Biochemist: The target is a DUF3077 domain-containing protein from Pseudomonas, possibly just one domain of it, and the design is a 92-residue minibinder.

Target: MTTLHNCKTLGITSFARCGDGSHTLFLVNSNVPADAALEYAAMLQASVNQALLEAVEGDSVAALLWPALYLGEMAKAVIEDLAEGAKATG

Starting design: PSDEEKFAEIAKKVPGMSPEEKEKAAVQLISFLPESEFKKELQRHLKERTEAFDKLGGQLQDERSMMLDGLALAATVAYKEYVKKEKAKANQ

Computed backbone of the complex, before any changes:
Amino acid sequence: MTTLHNCKTLGITSFARCGDGSHTLFLVNSNVPADAALEYAAMLQASVNQALLEAVEGDSVAALLWPALYLGEMAKAVIEDLAEGAKATG
Amino acid sequence: PSDEEKFAEIAKKVPGMSPEEKEKAAVQLISFLPESEFKKELQRHLKERTEAFDKLGGQLQDERSMMLDGLALAATVAYKEYVKKEKAKANQ
Repeated sequence: MTTLHNCKTLGITSFARCGDGSHTLFLVNSNVPADAALEYAAMLQASVNQALLEAVEGDSVAALLWPALYLGEMAKAVIEDLAEGAKATG
Repeated sequence: PSDEEKFAEIAKKVPGMSPEEKEKAAVQLISFLPESEFKKELQRHLKERTEAFDKLGGQLQDERSMMLDGLALAATVAYKEYVKKEKAKANQ
């Protein structure tokens, strides 16, 4: 079983869909240690969640919705790229 | 019970759920949203996250849980905005 803590990002996962979804703008950078990438992704997702929670508990902030999706997509792309890298290092 | 009450009942339970339960709850919460590009993106994010974590053999369950919390919260903000707009129309 491959442990993620010994892996690095593979650098093949693109994100930030644009137009009708046929293009993406960004690519996960290769060779980032998994611990560093996961720490960033977790911190990003936690920050998004806190902002959304405050919007739920207070007056709703519709302007947060798309930023939350875009930032969440970054966190997801890290996970996806590490999953591909873990398969490659079997 | 009204749709608003049904939504709230599911949403308040999410923090205590397992990751599998959170995924099912997210599907339900998103289904209350009107058709929109935002709803489509939430559905895509949920599907892609599920697929990514499935490849990890049960690893990173805390991260999965946090990401599912995020999707549920985003659906909640979107639903509150939708209801707010519908109530404003009713008052015109």

How does it sit?

Structural biologist: Its third and fourth helices lie against a largely helical surface. Helix 3 covers target W66 and L69, then passes the charged E73, K76, E80 and E84. Helix 4 runs along target Q45, N49, L52, V56 and L65, and the connecting loop lies near target L4. All structures here are computed, and the verdicts come from predictions, not measured affinities.

Biochemist: With that as the baseline, what do the binder mutations L42R and L56Y do?

Structural biologist: The mutant comes out far behind in the prediction. R42 leans more closely on target L69, while Y56 keeps the leucine's contacts with target L4 and A83, adds L82 and hydrogen-bonds to the A83 backbone. Binder R49 loses its hydrogen bond to the target's G72 backbone. Charge beside a hydrophobic patch or the ring's bulk could be costly, but the two can't be separated.

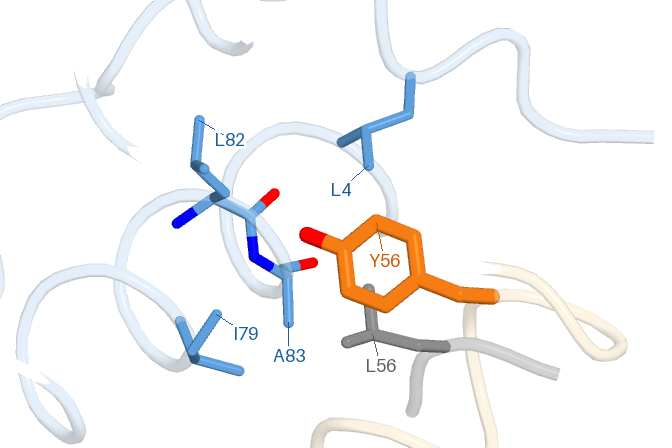
L56Y near target L4, I79, L82 and A83, with the old side chain gray, the new one orange and target residues blue. Each close-up shows one of several predicted models, with close polar atoms joined by dashes; some don't hold up in repeat predictions, and the text doesn't count them.

Biochemist: What about E37L with F38Y?

Structural biologist: They come out level with the baseline. L37 rests on target W66 as the glutamate did. Y38 preserves the ring's packing on target L65, W66 and L69, and its added hydrogen bond to the L65 backbone brings no evident benefit.

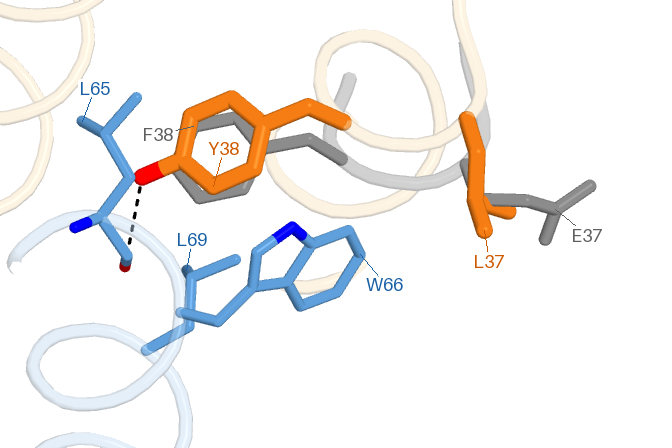
F38Y and E37L beside target L65, W66 and L69.

Biochemist: And M67I with V77I?

Structural biologist: That pair falls far behind. Binder M67 spans target Q45, A75 and I79, whereas the shorter, branched isoleucine reaches only Q45. I77 adds target L52 and V56 to its L65 contact. Lost reach at 67 is a plausible cause, though crowding at 77 is also possible.

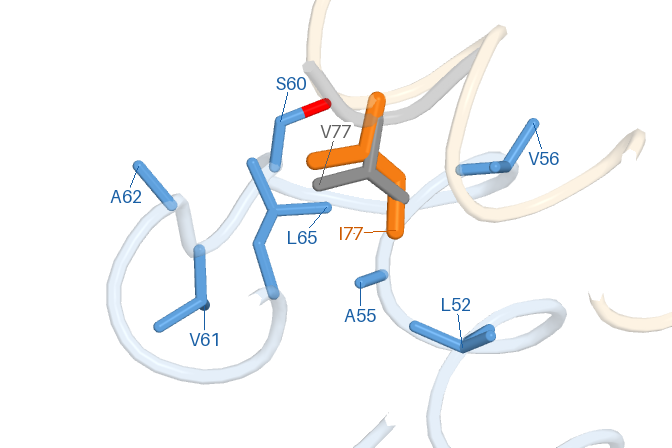
V77I among target L52, V56, A62 and L65.

Biochemist: How do L56M and A78V fare?

Structural biologist: The prediction puts them behind. M56 still touches target L4 and A83, and V78 still touches target L65. Binder E81 slips off target A62, but otherwise the contacts offer little explanation.

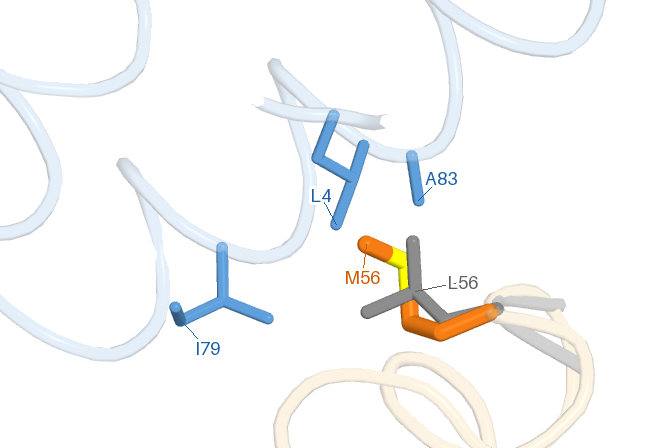
L56M with target L4, I79 and A83.

Biochemist: Suppose the mutations are E41Y and K55M.

Structural biologist: This mutant comes out behind. Y41 stays on target W66 and L69 and hydrogen-bonds to E73. M55 lies against target A83, E84 and K87 but, being uncharged, gives up the lysine's salt bridge to E84. That may matter, as may binder H45 and A78 losing their packing on target L69 and L65.

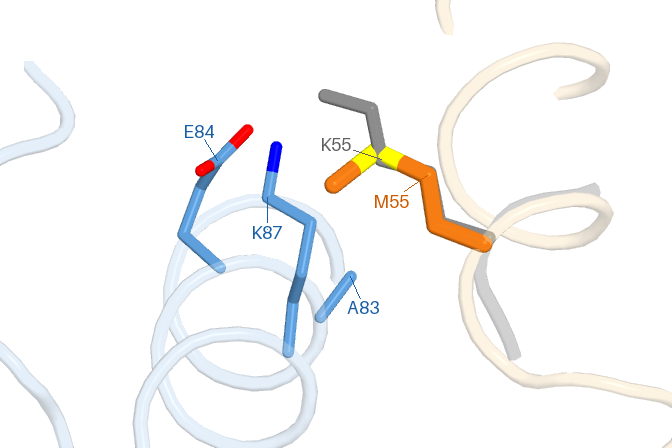
K55M beside target A83, E84 and K87.

Biochemist: What happens when F38Y is paired with M67F?

Structural biologist: The prediction is essentially unchanged. Y38 again hydrogen-bonds to the target's L65 backbone. F67 spans target Q45, A75 and I79 just as methionine does, suggesting that another large hydrophobic side chain can fill this space.

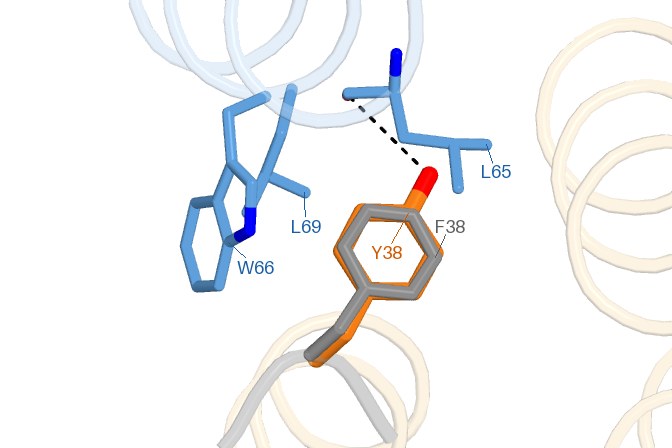
F38Y against target L65, W66 and L69.

Biochemist: And E41R with A52V?

Structural biologist: They finish about even with the baseline. R41 packs on target W66 and L69 despite the reversed charge, probably through its aliphatic stem. V52 adds target I79 to its E80 contact, while binder R44, H45 and K55 each lose some packing.

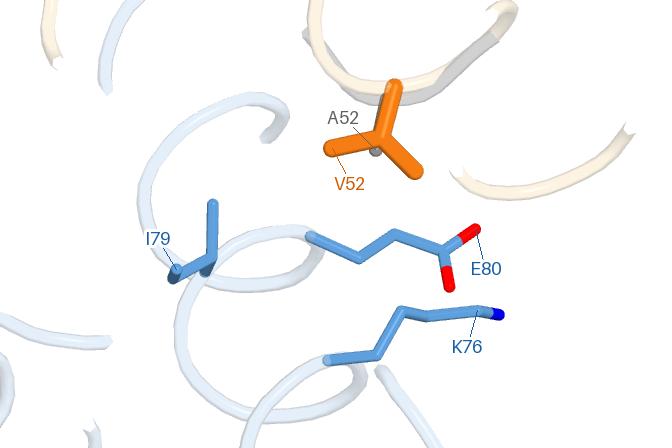
A52V near target K76, I79 and E80.

Biochemist: Where do F53V and K55R land?

Structural biologist: Level with the baseline. The small V53 no longer reaches target I79, so the phenylalanine's contact seems dispensable. R55 doesn't pack on target A83 as the lysine did, but retains the positive charge and the salt bridge to E84.

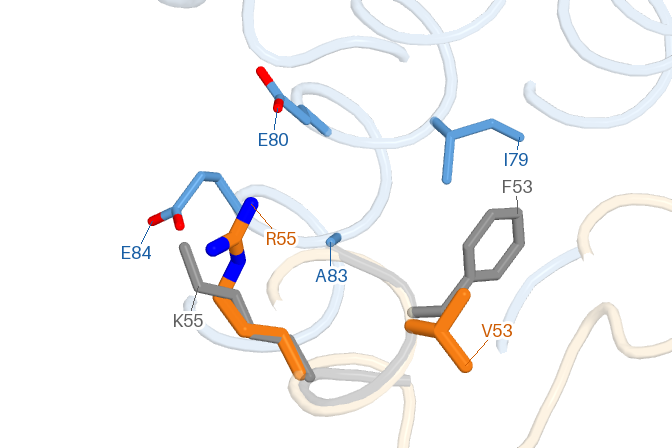
K55R and F53V with target I79, E80, A83 and E84.

Biochemist: What do R44Y and G57L do?

Structural biologist: They leave the prediction about where it was. Y44 still packs on target R17. It sheds the arginine's salt bridge to target E73 but also its proximity to the positive R17 and K76, so the changes may cancel. L57, in the loop, finds no lasting partner.

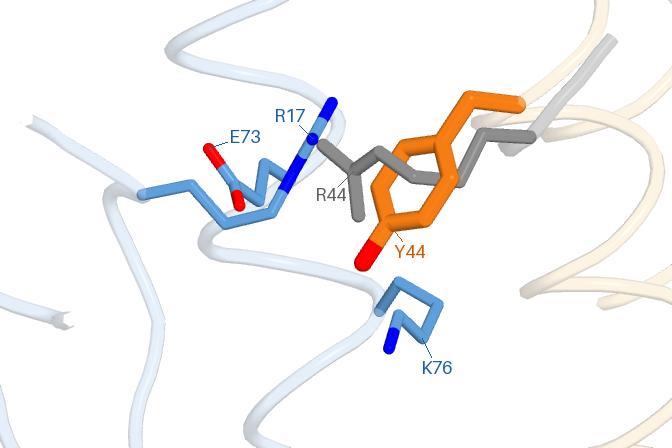
R44Y near target R17, E73 and K76.

Biochemist: How about M66L with G70N?

Structural biologist: The mutant comes out neither ahead nor behind. L66 packs on target Q45 and N49, losing the A46 contact and the backbone hydrogen bond to N49. Where glycine only grazed the surface, N70 hydrogen-bonds to target Q45 and N49 and touches V48. Those polar groups must give up water to pair, which may limit the return.

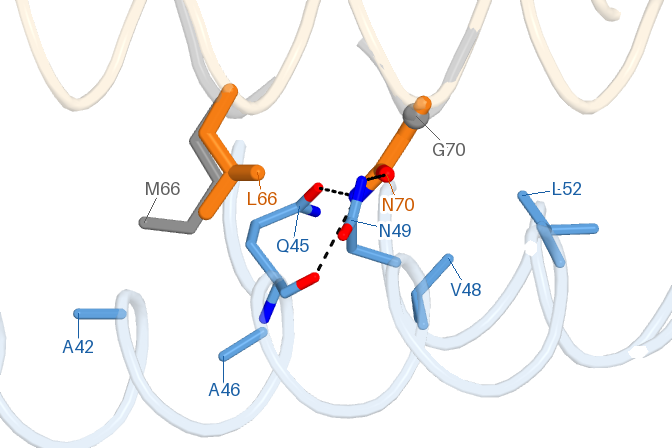
M66L and G70N around target Q45, A46, V48 and N49.

Biochemist: And Q59M with E63M?

Structural biologist: This pair comes out ahead in the prediction and becomes the baseline. M59 trades a hydrogen bond to the target's T2 backbone for packing on T2 and L4. Binder E63 had no stable contact, whereas M63 settles on target A41, A42 and I79. That nonpolar patch should suit methionine better than a carboxylate, though either mutation could be responsible.

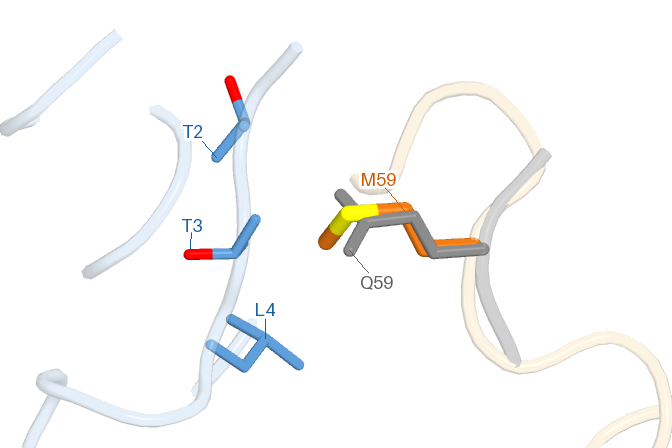
Q59M alongside target T2, T3 and L4.

Biochemist: On that baseline, what do K55Y and L56Y do?

Structural biologist: They come out behind. Y55 packs on target A86 and K87 and hydrogen-bonds to the A86 backbone, but forfeits the E84 salt bridge. Y56 spreads from target A83 onto L4, L82 and A86, hydrogen-bonding to the L82 backbone. Meanwhile binder M67 loses target K76 and I79, so the rings may gain their contacts at the expense of the fit nearby.

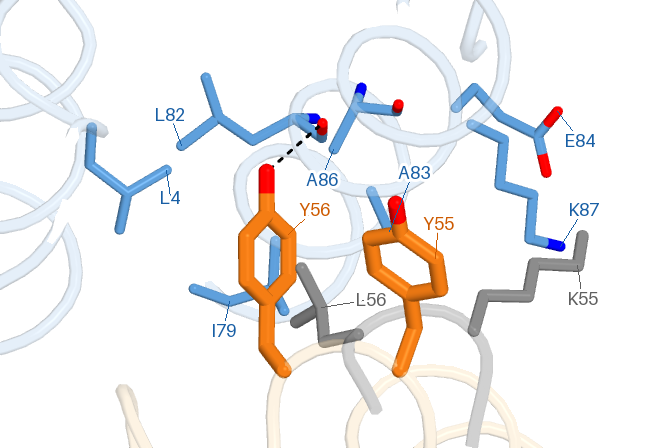
L56Y and K55Y with target L4, L82, A83, E84, A86 and K87.

Biochemist: What about E41R with E81R?

Structural biologist: The prediction places this mutant behind. R41 keeps target W66 and L69 and adds a salt bridge to E73. R81 exchanges the glutamate's hydrogen bond to target S60 and packing on A62 for contact with V61. Since E41R was tolerated with A52V, suspicion falls on arginine at 81.

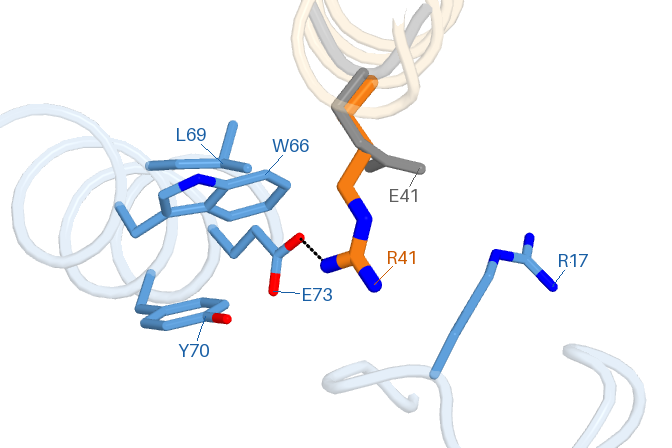
E41R among target R17, W66, L69 and E73.

Biochemist: How do R49T and A74M compare?

Structural biologist: They come out ahead, and both carry forward into a new baseline. T49 largely withdraws from target K76, where the arginine packed. Binder A74 scarcely reached target L52 and L65, but M74 extends onto L52, A68 and L69. Filling that hydrophobic space is a likely benefit, and removing a positive charge beside the target's lysine may also help. Binder H45 gains target G72, while binder M67 loses target I79.

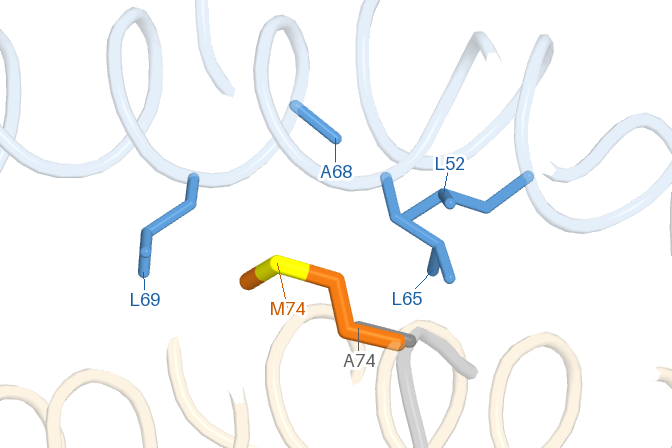
A74M among target L52, L65, A68 and L69.

Biochemist: And from there, E48Y with M67Q?

Structural biologist: That mutant drops behind. Y48 still packs on target K76, losing both the salt bridge to it and the like-charge pairing with E80. The polar Q67 keeps target Q45 but lets go of A75 and K76. As with isoleucine, position 67 retreats to Q45, which may be the cost.

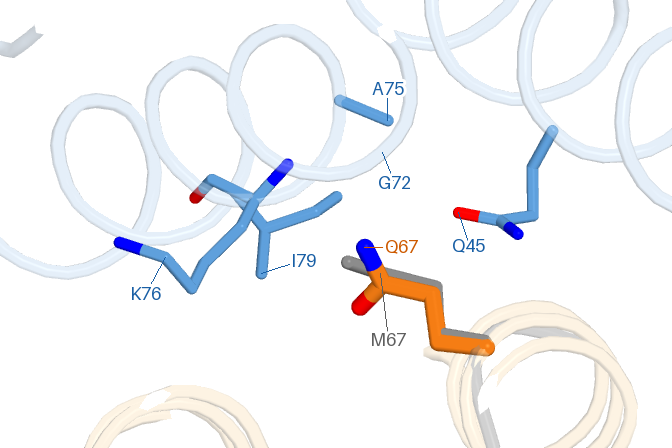
M67Q near target Q45, A75, K76 and I79.

Biochemist: What do E48A and E81S do?

Structural biologist: They hold level in the prediction. A48 touches target K76 without a salt bridge, and S81 loses the hydrogen bond to target S60 and only brushes A62. Neither interaction looks essential. That points further toward M67Q in the previous mutant, and suggests E81R's trouble lies in arginine's own size or charge.

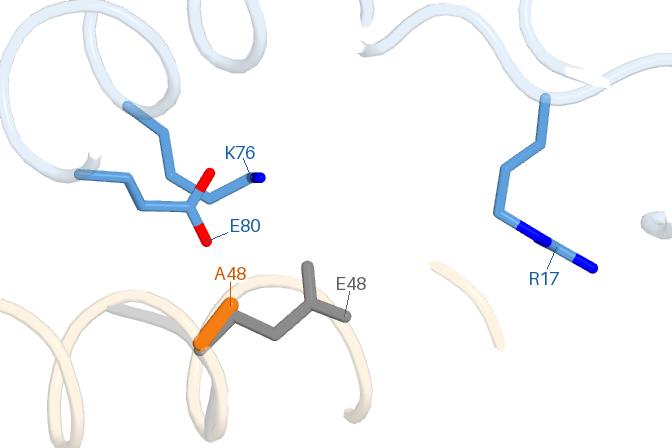
E48A beside target R17, K76 and E80.

Biochemist: And M66S with E81N?

Structural biologist: The result is about a tie with the baseline. S66 gives up packing on target A42, Q45 and A46, but keeps its backbone hydrogen bond to N49 and adds another through its hydroxyl, perhaps compensating. N81 makes only glancing contact with target S60 and A62.

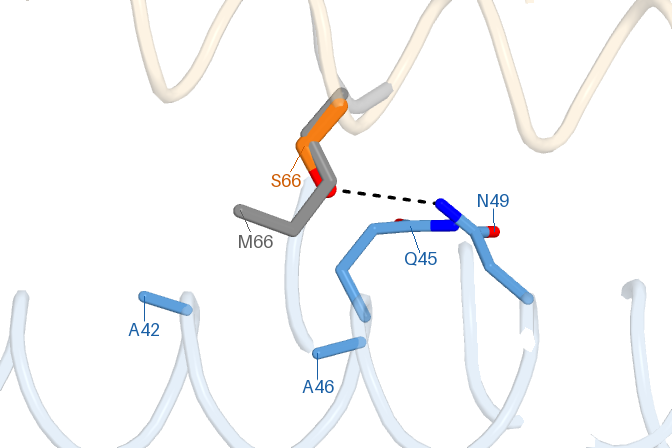
M66S with target A42, Q45, A46 and N49.

Biochemist: What do E41R and A52V do on this baseline?

Structural biologist: Once again they come out level. R41 holds target W66 and L69 and forms a salt bridge with E73, while V52 extends from target E80 to K76 and I79. The extra contacts yield no clear predicted gain, so the baseline stands.

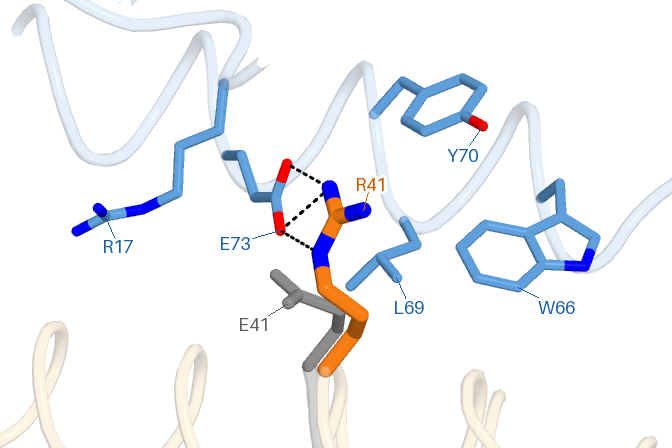
E41R next to target R17, W66, L69 and E73.

Biochemist: Which design is best overall?

Structural biologist: The one carrying R49T, Q59M, E63M and A74M. It comes out far ahead of the start, with a confidently predicted interface.

Final design: PSDEEKFAEIAKKVPGMSPEEKEKAAVQLISFLPESEFKKELQRHLKETTEAFDKLGGMLQDMRSMMLDGLALMATVAYKEYVKKEKAKANQ

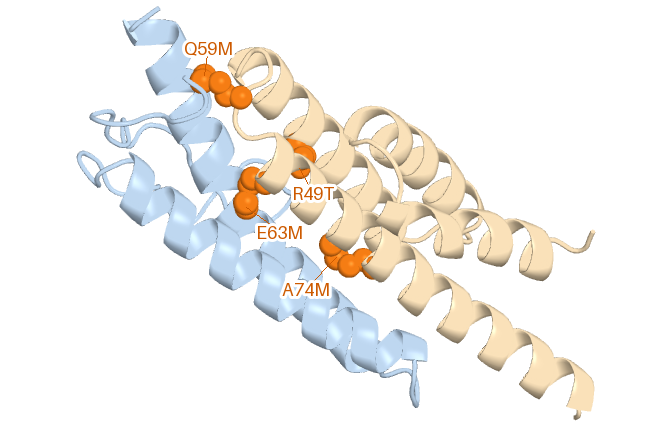
The final complex, with the target pale blue, the binder pale orange and side chains that differ from the start as orange spheres.

Biochemist: So what does this target want from a binder?

Structural biologist: The predictions favor long hydrophobic side chains that reach uncovered nonpolar patches: binder M63 on target A41, A42 and I79, and binder M74 on target L52, A68 and L69. They arrive with M59 and T49 respectively, so the credit is shared. Binder 67 appears to need a large hydrophobic residue, methionine or phenylalanine, reaching target A75. Around these, an aromatic at binder 38 covers target L65, W66 and L69, and binder L73 and V77 continue the hydrophobic packing.

At the edge, the predictions favor keeping leucine at binder 56 and a positive residue at binder 55, facing target E84. Binder 44, 48, 53 and 66 are more forgiving, and added hydrogen bonds or salt bridges bring no clear gain. The likeliest things to avoid, all inferred from paired mutations, are isoleucine or glutamine at binder 67, tyrosine at 56, an uncharged 55 and arginine at 81.